# Antibody Fv design against the TrpR-related protein YerC/YecD

Target, YerC/YecD from Bacillota: MCAKRSGDPAIEQLLEAIIKLQSIEECYDFFEELTTPKELQALSQRLEVAKLLLNGNTYMEIEAETGASTAIISRVKRILHNGNGSYRLMLNRLEQQSQ

Starting Fv: VH: QVQLVQSGAEVKKPGSSVKVSCKASGGRLFNDRISWVRQAPGQGLEWMGWITPSNGRTNYAQKFQGRVIITADESSNTAYMELNSLKSEDTAVYYCAKPGIPLEYDPDGGSLGYSIIWGQGTMVTVSS VL: DIVLTQTPLSLPVSLGDQASISCRSSQSLVDSDGDSYLHWYLQKPGQSPKLLIYKASNRESGVPDRFSGSGSGTDFTLKISRVEAEDLGVYFCSQHLSGYPYTFGAGTKLELK

Structure prediction before any mutation:
Amino acid sequence: MCAKRSGDPAIEQLLEAIIKLQSIEECYDFFEELTTPKELQALSQRLEVAKLLLNGNTYMEIEAETGASTAIISRVKRILHNGNGSYRLMLNRLEQQSQ
Amino acid sequence: QVQLVQSGAEVKKPGSSVKVSCKASGGRLFNDRISWVRQAPGQGLEWMGWITPSNGRTNYAQKFQGRVIITADESSNTAYMELNSLKSEDTAVYYCAKPGIPLEYDPDGGSLGYSIIWGQGTMVTVSS
Amino acid sequence: DIVLTQTPLSLPVSLGDQASISCRSSQSLVDSDGDSYLHWYLQKPGQSPKLLIYKASNRESGVPDRFSGSGSGTDFTLKISRVEAEDLGVYFCSQHLSGYPYTFGAGTKLELK
């Protein structure tokens, strides 16, 4: 999937590196070096917002649970409506994993 | 498909306690809020409380404060509801429920879809 | 807690009749996104509740179009345009506007005359 876009080789290299991660421990180590703590927290917040929106939670509940602003929640909601379906795909994969 | 499988029916005496289990199969319990709801024979549904297993936070309906304990165990992928000091009025079917991830929705509507998964229910009878 | 009041509690019908069930909330169920967080379920004897309508008017996948939900804020209606035998059972509304406690209407038993 990632290689089907032949645009920016640096972006493709990053995505190839991510695909090569083999454990949660390797993910922690790589993202700790790659991102600031604030960047990683923002990424995790967007994924949690997407999950809670798909679970049918209200904006008030999502703000309380995640600390995300109304602007962030609305942006993620628009992506869930109009995007390529990647949030749904990945969240479904995560939900369907047995321990 | 994620399924919630509950423990079997129980018969209890007044003053005792019951602990009902709710095990997830085909998916992980720990990522989602788990609610407990009961239904007395011929009556409507009554929410008892929920737990967020990932952080252990609970919220109990005021009616059950002090009598209900909701817990979750990540290693067994199971949530539990314990109700203490049972009375005959506690005779009911007890359900667990959790949200799901809706894959189908109307992209032309304003909705993202909605999914909820219920356990099969556990009958608890309280009699002397 | 938000109280949901259903009317009627019992609704005798003949097959092919139109049926209408009301749910009234003690406070507005509209969230900041403009949606009303009121849901309708059908429960048959010995079964878990099954979702029919979510957020006032959206039919769940697989629910026939003879079911329709309407309303906003505090007053909501579920209609069945032509009752079939499979529609018999207890209908109830539920809400989760405040997010954590679910509350439910008392239920409306749809049954044959």
């Amino acid at each position: 999937m990632c290689a089907k876009r032949s645009g920016d080789p640096a972006i493709e290299q990053l995505l190839e590196a991510i695909i090569k991660l083999q454990s949660i421990e390797e993910c922690y180590d790589f993202f700790e070096e790659l991102t600031t703590p604030k960047e990683l927290q923002a990424l995790s917040q967007r994924l949690e917002v997407a999950k809670l929106l798909l679970n049918g939670n209200t904006y008030m509940e999502i703000e309380a649970e995640t600390g995300a602003s109304t602007a962030i929640i609305s942006r993620v909601k628009r992506i869930l409506h109009n995007g390529n379906g990647s949030y749904r795909l990945m969240l479904n994969r995560l939900e369907q994993q047995s321990q | 498909q994620v399924q919630l499988v509950q423990s079997g029916a129980e018969v209890k005496k007044p003053g005792s306690s019951v602990k009902v289990s709710c095990k997830a199969s085909g998916g992980r319990l720990f990522n989602d809020r788990i609610s407990w709801v009961r239904q007395a024979p011929g009556q409507g549904l009554e929410w008892m409380g929920w737990i967020t297993p990932s952080n252990g936070r609970t919220n109990y309906a005021q009616k059950f404060q002090g009598r209900v304990i909701i817990t979750a165990d990540e290693s067994s992928n199971t949530a539990y509801m314990e109700l203490n000091s049972l009375k005959s009025e506690d005779t009911a079917v007890y359900y667990c429920a959790k949200p799901g991830i809706p894959l189908e929705y109307d992209p032309d509507g304003g909705s993202l879809g909605y999914s909820i998964i219920w356990g099969q229910g556990t009958m608890v009878t309280v009699s002397s | 807690d938000i109280v949901l009041t259903q009317t009627p509690l019992s609704l005798p019908v003949s097959l092919g009749d139109q049926a209408s069930i009301s749910c009234r909330s003690s406070q507005s169920l509209v969230d900041s996104d403009g949606d009303s967080y009121l849901h309708w379920y059908l429960q048959k004897p010995g079964q878990s509740p099954k979702l029919l309508i979510y957020k006032a008017s959206n039919r769940e996948s697989g629910v026939p179009d003879r079911f329709s939900g309407s309303g906003s804020g505090t007053d909501f209606t579920l209609k069945i345009s032509r009752v079939e035998a499979e529609d018999l059972g207890v209908y109830f509304c539920s809400q989760h506007l405040s997010g954590y406690p679910y509350t439910f209407g008392a239920g409306t038993k749809l049954e044959l005359k």

The site is largely helical. Heavy-chain CDR3 covers a hydrophobic patch formed by target Leu53, Leu54, Leu80 and Leu91, bordered by Lys77, His81 and Arg88. Heavy-chain CDR1 meets target Lys51, Asn55 and Glu95, while light-chain loops face target Gly56 through Glu61 and Lys77.

All structures and binding effects here are computed, not measured. Numbering is sequential along each chain. Each trial modifies the best design so far, called the template.

## Trial 1

Heavy-chain Leu112 to Ile is paired with light-chain Asp31 to Glu. The leucine contacts target Leu53, Lys77, Leu80 and His81; the aspartate touches target Thr58 and hydrogen-bonds to the Tyr59 backbone.

Predicted affinity is higher, and this becomes the template. Ile112 trades target Lys77 for Leu54 and keeps a backbone hydrogen bond to Arg88. Glu31 retains only the Thr58 contact, and two salt bridges disappear elsewhere. A better hydrophobic fit for isoleucine may outweigh these losses.

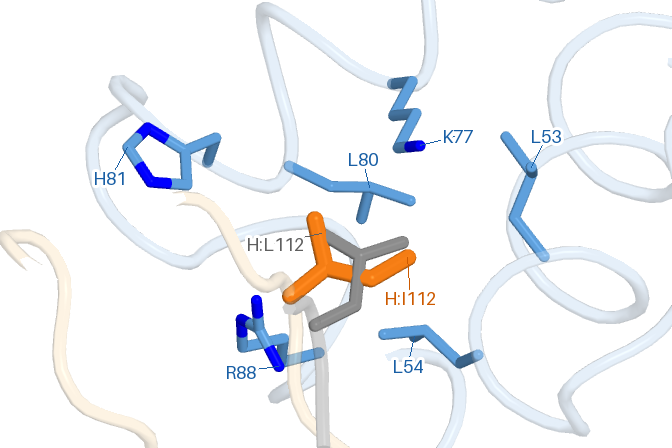
Heavy-chain Leu112 to Ile, old side chain gray and new orange, with target residues including Leu53, Leu54 and Leu80 in blue. Here and below, any dashes link polar atoms that lie close in one sampled model; the text counts only contacts that most of the models share.

## Trial 2

The heavy-chain changes are Asn31 to Phe, Asp32 to Asn and Thr52 to Asn. Asn31 grazes target Lys51, Asp32 hydrogen-bonds to target Asn55 near Glu95, and Thr52 skims target Glu65.

The variant scores above the template and replaces it. Phe31 lies against target Lys51, Leu91, Leu94 and Glu95, Asn32 keeps the hydrogen bond, and Asn52 stays peripheral. Both added nonpolar burial and relief of repulsion from Glu95 plausibly contribute.

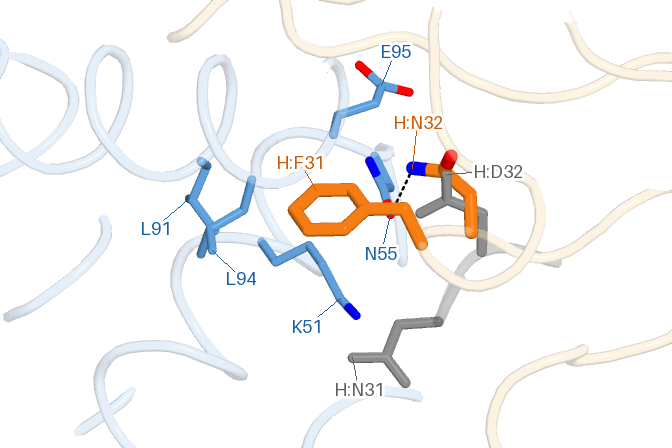
Heavy-chain Asn31 to Phe and Asp32 to Asn near target Lys51, Asn55 and Glu95, with the old binder overlaid on the new pose.

## Trial 3

Heavy-chain Gly110 to Thr accompanies heavy-chain Tyr114 to Phe. The glycine brushes target His81, and the tyrosine rests on target Asn55 and Gly56.

The pair is predicted to be harmless but offers no gain, so the template stays. Phe114 keeps both contacts, suggesting that the hydroxyl is dispensable. Thr110 makes only glancing contact.

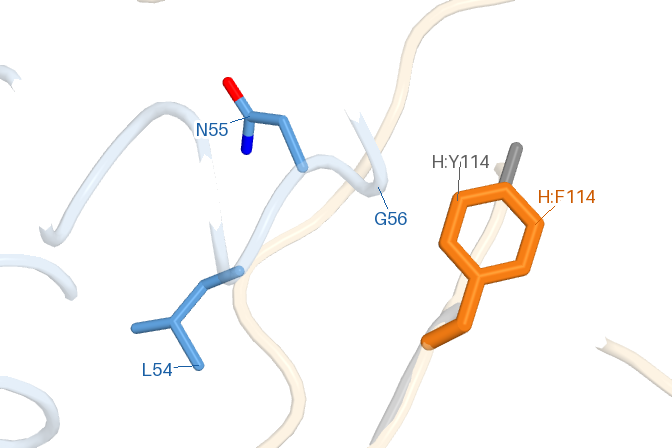
Heavy-chain Tyr114 to Phe beside target Leu54, Asn55 and Gly56.

## Trial 4

Heavy-chain Asn32 to Asp joins light-chain Ser98 to Asn. Asn32 hydrogen-bonds to target Asn55; Ser98 hydrogen-bonds to target Thr58 and touches Met60.

The combination is computed to be unfavorable and is dropped. Asp32 keeps its bond but returns a negative charge near target Glu95, while Asn98 loses the Thr58 hydrogen bond. Either could explain the decline.

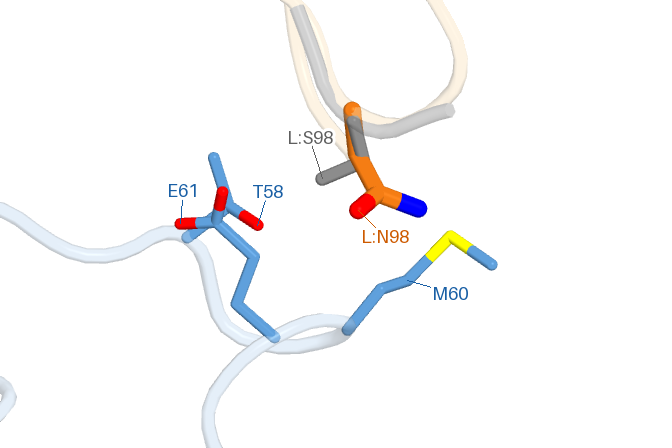
Light-chain Ser98 to Asn beside target Thr58, Met60 and Glu61.

## Trial 5

The changes are heavy-chain Gly113 to Pro and light-chain Asp35 to Asn. The glycine just reaches target Leu54, and the aspartate forms a salt bridge with target Lys77.

This variant is far less likely to bind, by the model, and no reliable pose emerges. Proline may distort the loop, and asparagine cannot supply the charge for the salt bridge.

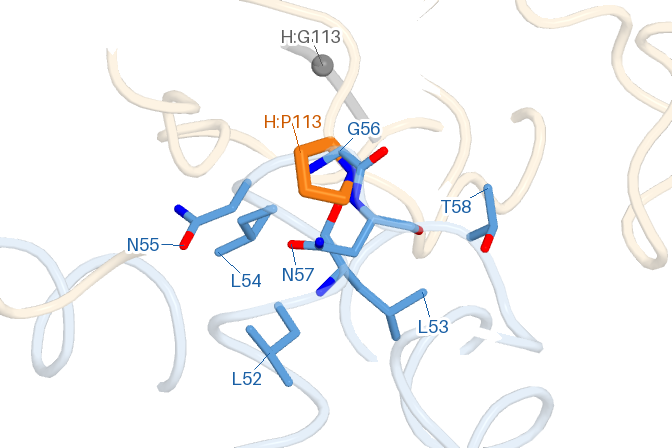
Heavy-chain Gly113 to Pro, overlaid on the earlier pose near target Leu52 through Thr58.

## Trial 6

Heavy-chain Gly26 to Asp and Gly27 to Ile alter neighbors that lightly touch target Gln96 and, for Gly27, Glu95.

The design scores far below the template. Asp26 hardly engages. Ile27 contacts target Glu95, which heavy-chain Val2 loses, and heavy-chain Asn32 switches its hydrogen bond from Asn55 to Glu95. The glycines may permit a loop shape that larger residues disturb.

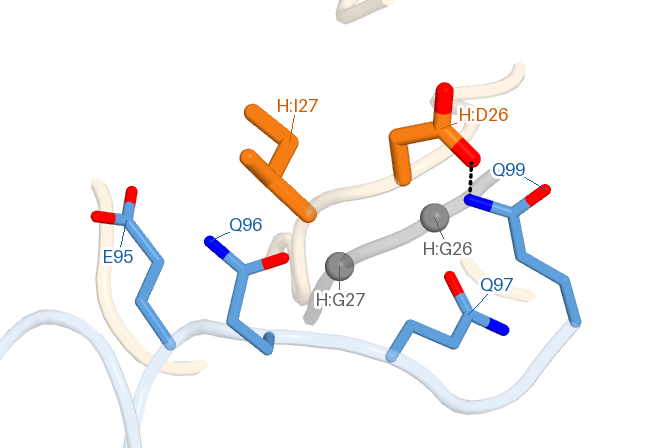
Heavy-chain Gly26 to Asp and Gly27 to Ile near target Glu95, Gln96 and Gln97.

## Trial 7

Heavy-chain Lys98 to Asp comes with light-chain Glu31 to Phe and Ser98 to Tyr. The lysine forms a salt bridge with target Glu95. Both light-chain residues contact target Thr58, and the serine also touches Met60.

Predicted affinity is much lower, and the model cannot place the Fv with confidence. Reversing the charge probably repels Glu95, and two aromatic rings may crowd the Thr58 region.

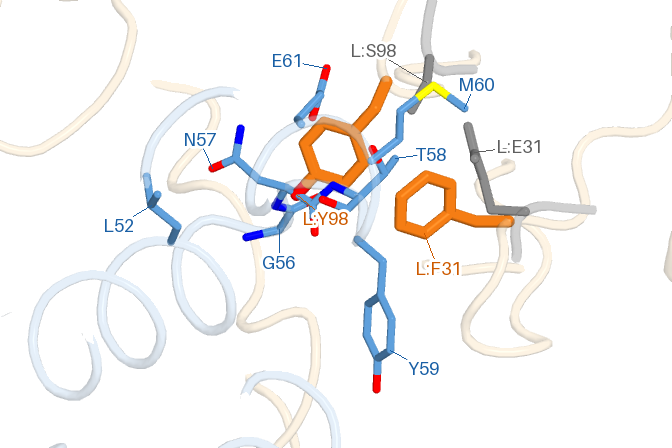
Light-chain Glu31 to Phe and Ser98 to Tyr, overlaid on the earlier pose near target Thr58, Tyr59 and Met60.

## Trial 8

This trial combines heavy-chain Phe31 to Ile and Pro102 to Met. The ring spans target Lys51, Leu91, Leu94 and Glu95; the proline touches target Leu54 and makes a backbone hydrogen bond to Arg88.

The pair is predicted to be very harmful. Ile31 holds only Lys51, Met102 merely grazes Arg88, and heavy-chain Ile112 loses Leu54. Reduced hydrophobic coverage is the likely cause.

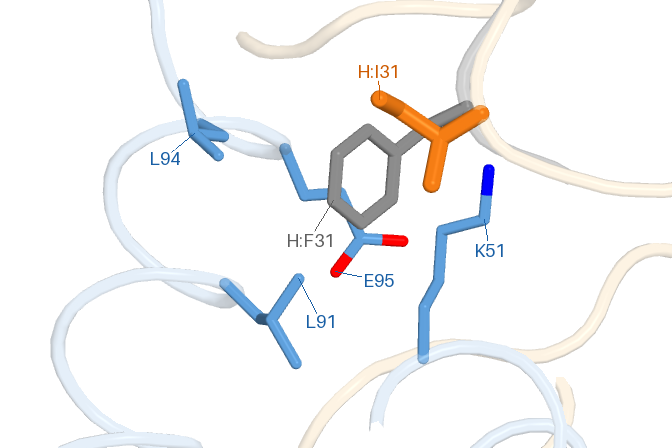
Heavy-chain Phe31 to Ile beside target Lys51, Leu91, Leu94 and Glu95.

## Trial 9

The heavy-chain changes are Asn32 to Phe, Pro99 to Asn and Ile112 to Leu. Asn32 and Pro99 meet target Asn55, while Ile112 contacts target Leu53, Leu54, Lys77, Leu80 and His81.

The variant scores far below the template, with no dependable pose. Leucine at 112 allows a pose in the starting design, so disruption around target Asn55 seems the likelier cause.

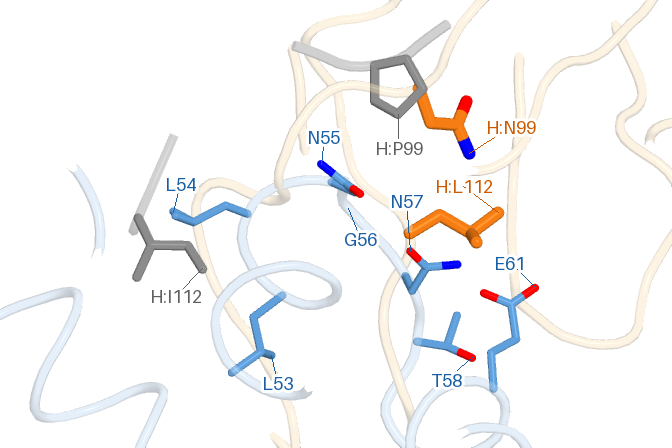
Heavy-chain Ile112 to Leu and Pro99 to Asn, overlaid on the earlier pose near target Leu53, Leu54 and Asn55.

## Trial 10

Heavy-chain Tyr105 to Pro is paired with heavy-chain Ser111 to Glu. The tyrosine hydrogen-bonds to the backbone of target Leu80 and His81 and leans on His81 and Arg88. The serine brushes His81.

This design is more likely to bind, by the model, and becomes the template. Pro105 gives up the hydrogen bonds but keeps the packing, and Glu111 forms a salt bridge with target Lys77. That charge pair, perhaps with a stiffer loop, may offset contacts lost by heavy-chain Ile101 and Leu103.

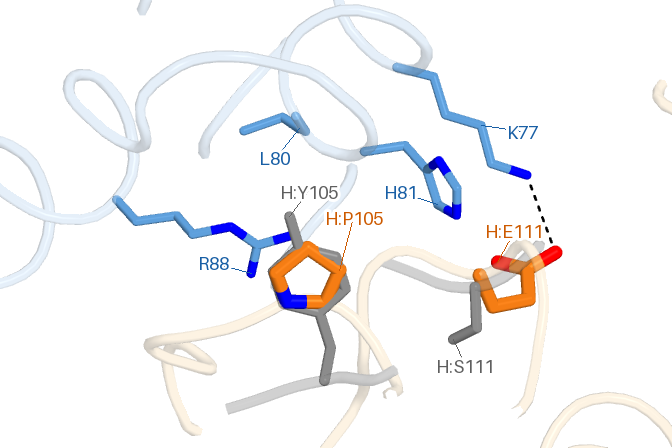
Heavy-chain Tyr105 to Pro and Ser111 to Glu beside target Lys77, Leu80, His81 and Arg88.

## Trial 11

Heavy-chain Gly27 to Tyr and Ile101 to Val replace residues with only faint contacts, the glycine to target Glu95 and Gln96, the isoleucine around target Leu54 and Leu91.

The changes are computed to be strongly unfavorable. Val101 remains loosely engaged. Tyr27 meets Glu95 while heavy-chain Val2 loses it, as in trial 6, which again suggests crowding.

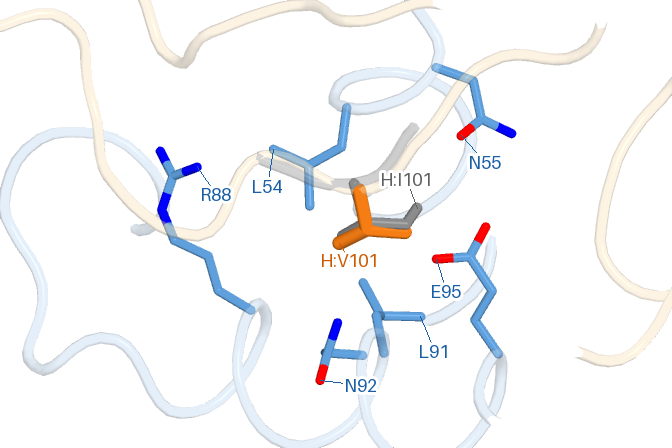
Heavy-chain Ile101 to Val near target Leu54, Arg88, Leu91 and Asn92.

## Trial 12

Heavy-chain Ile112 to Val joins light-chain Asp33 to Ser. The isoleucine sits on the hydrophobic patch, and the aspartate touches target Tyr59.

Predicted affinity is lower. Val112 keeps target Leu54 and Leu80 but loses Leu53, Lys77 and His81, so it may be too short. Ser33 still touches Tyr59, although neighboring light-chain contacts rearrange and could also matter.

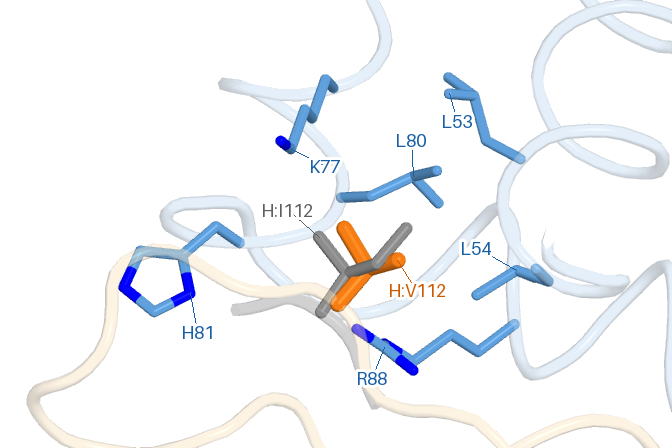
Heavy-chain Ile112 to Val among target Leu53, Leu54, Lys77, Leu80 and His81.

## Trial 13

Heavy-chain Pro99 to Thr and Leu103 to Glu accompany light-chain Tyr37 to Leu. The old residues rest against target Asn55, Asn92 and Thr58, respectively.

The set is predicted to be severely harmful, and its placement is uncertain. Losing proline may loosen the loop, but there are no contacts from which to assign a cause.

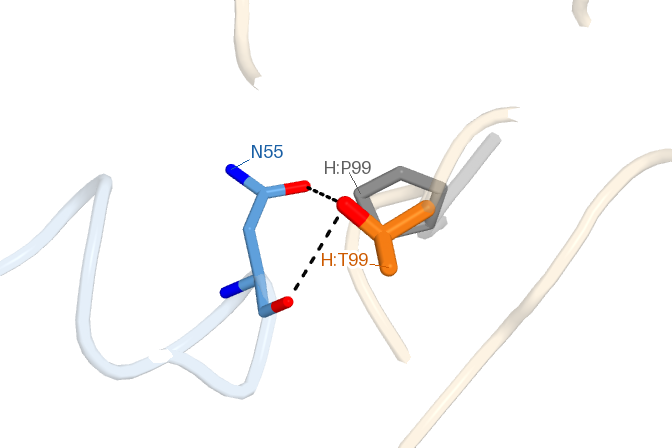
Heavy-chain Pro99 to Thr beside target Asn55.

## Trial 14

The heavy-chain changes are Gly27 to Pro and Gly109 to Arg. The first glycine skims target Glu95 and Gln96, the second target His81.

The result scores far below the template. Pro27 contacts Glu95, and heavy-chain Val2 again loses it. Arg109 finds no stable partner, and heavy-chain Glu111 loses its salt bridge to target Lys77, possibly because the added positive charge interferes.

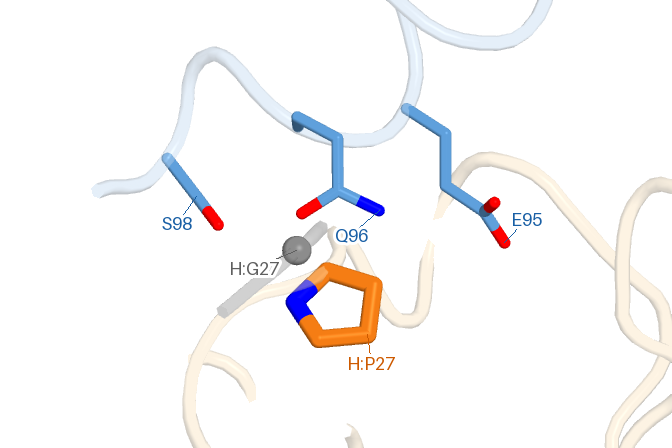
Heavy-chain Gly27 to Pro near target Glu95 and Gln96.

## Trial 15

Heavy-chain Phe31 to Ile now comes with heavy-chain Asn32 to Lys. The ring covers target Lys51, Leu91, Leu94 and Glu95, and the asparagine lies against target Asn55.

By the model, binding is much less likely. Ile31 only grazes Asn55, and heavy-chain Phe30 takes over most of the ring's contacts. Lys32 gains a salt bridge with target Glu48 but sits near positive Lys51. The loop appears to shift at a cost the new bridge does not repay.

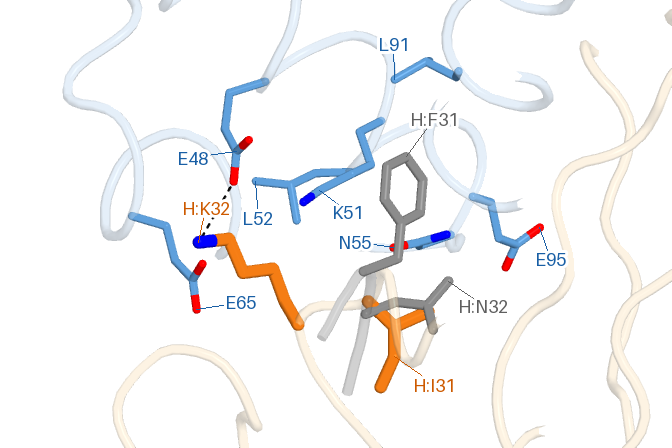
Heavy-chain Phe31 to Ile and Asn32 to Lys near target Glu48, Lys51 and Asn55.

## Trial 16

Heavy-chain Leu103 to Lys is paired with light-chain Tyr37 to Ser. The leucine contacts target Asn92, and the tyrosine target Thr58.

The pair is computed to be unfavorable. Lys103 keeps its contact, but Ser37 scarcely reaches Thr58, and heavy-chain Pro105 and Ile112 lose some packing. These losses seem to outweigh gains that include a salt bridge from light-chain Asp33 to target Lys77.

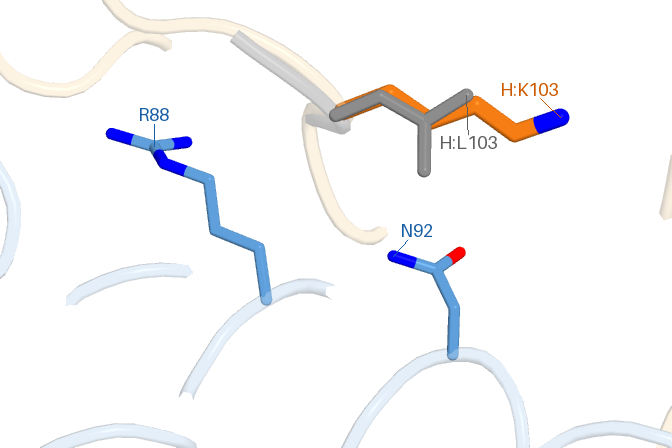
Heavy-chain Leu103 to Lys beside target Arg88 and Asn92.

## Final design

The best design is the template from trial 10: VH: QVQLVQSGAEVKKPGSSVKVSCKASGGRLFFNRISWVRQAPGQGLEWMGWINPSNGRTNYAQKFQGRVIITADESSNTAYMELNSLKSEDTAVYYCAKPGIPLEPDPDGGEIGYSIIWGQGTMVTVSS VL: DIVLTQTPLSLPVSLGDQASISCRSSQSLVESDGDSYLHWYLQKPGQSPKLLIYKASNRESGVPDRFSGSGSGTDFTLKISRVEAEDLGVYFCSQHLSGYPYTFGAGTKLELK

It carries heavy-chain Phe31, Asn32, Asn52, Pro105, Glu111 and Ile112, plus light-chain Glu31. Its predicted affinity is far higher than that of the starting Fv, and the interface is modelled with moderate confidence.

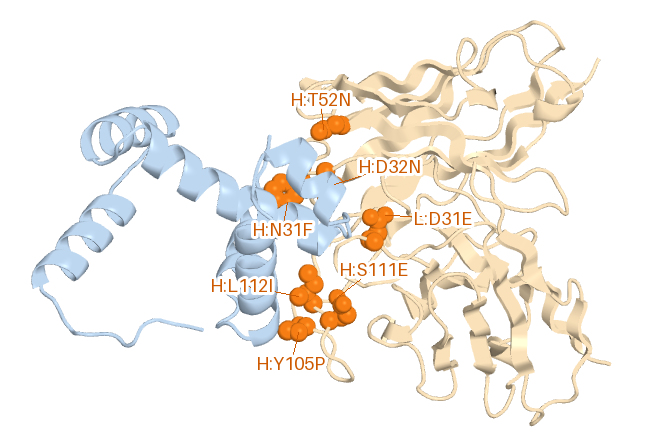
The final complex, with the target pale blue, the binder pale orange and side chains that differ from the start as orange spheres.

## What this target wants

Every trial combines changes, so preferences at single positions are inferences. The predictions favor broad nonpolar coverage: an aromatic ring at heavy-chain 31 against target Leu91 and Leu94, and isoleucine at heavy-chain 112 against target Leu53, Leu54 and Leu80. Heavy-chain Pro102 and Pro105 support the contact around target Arg88, and either Tyr or Phe appears to suit heavy-chain 114.

Around this core, they favor complementary charges, with heavy-chain Lys98 facing target Glu95, and heavy-chain Glu111 and light-chain Asp35 facing target Lys77. Neutral heavy-chain Asn32 and Pro99 suit target Asn55, while light-chain Tyr37 and Ser98 suit target Thr58.

The predictions disfavor acidic residues near target Glu95, smaller side chains at heavy-chain 31 or 112, and bulky or charged ones at heavy-chain 32. They also argue against replacing heavy-chain Gly27 or Pro99, or putting proline at heavy-chain 113.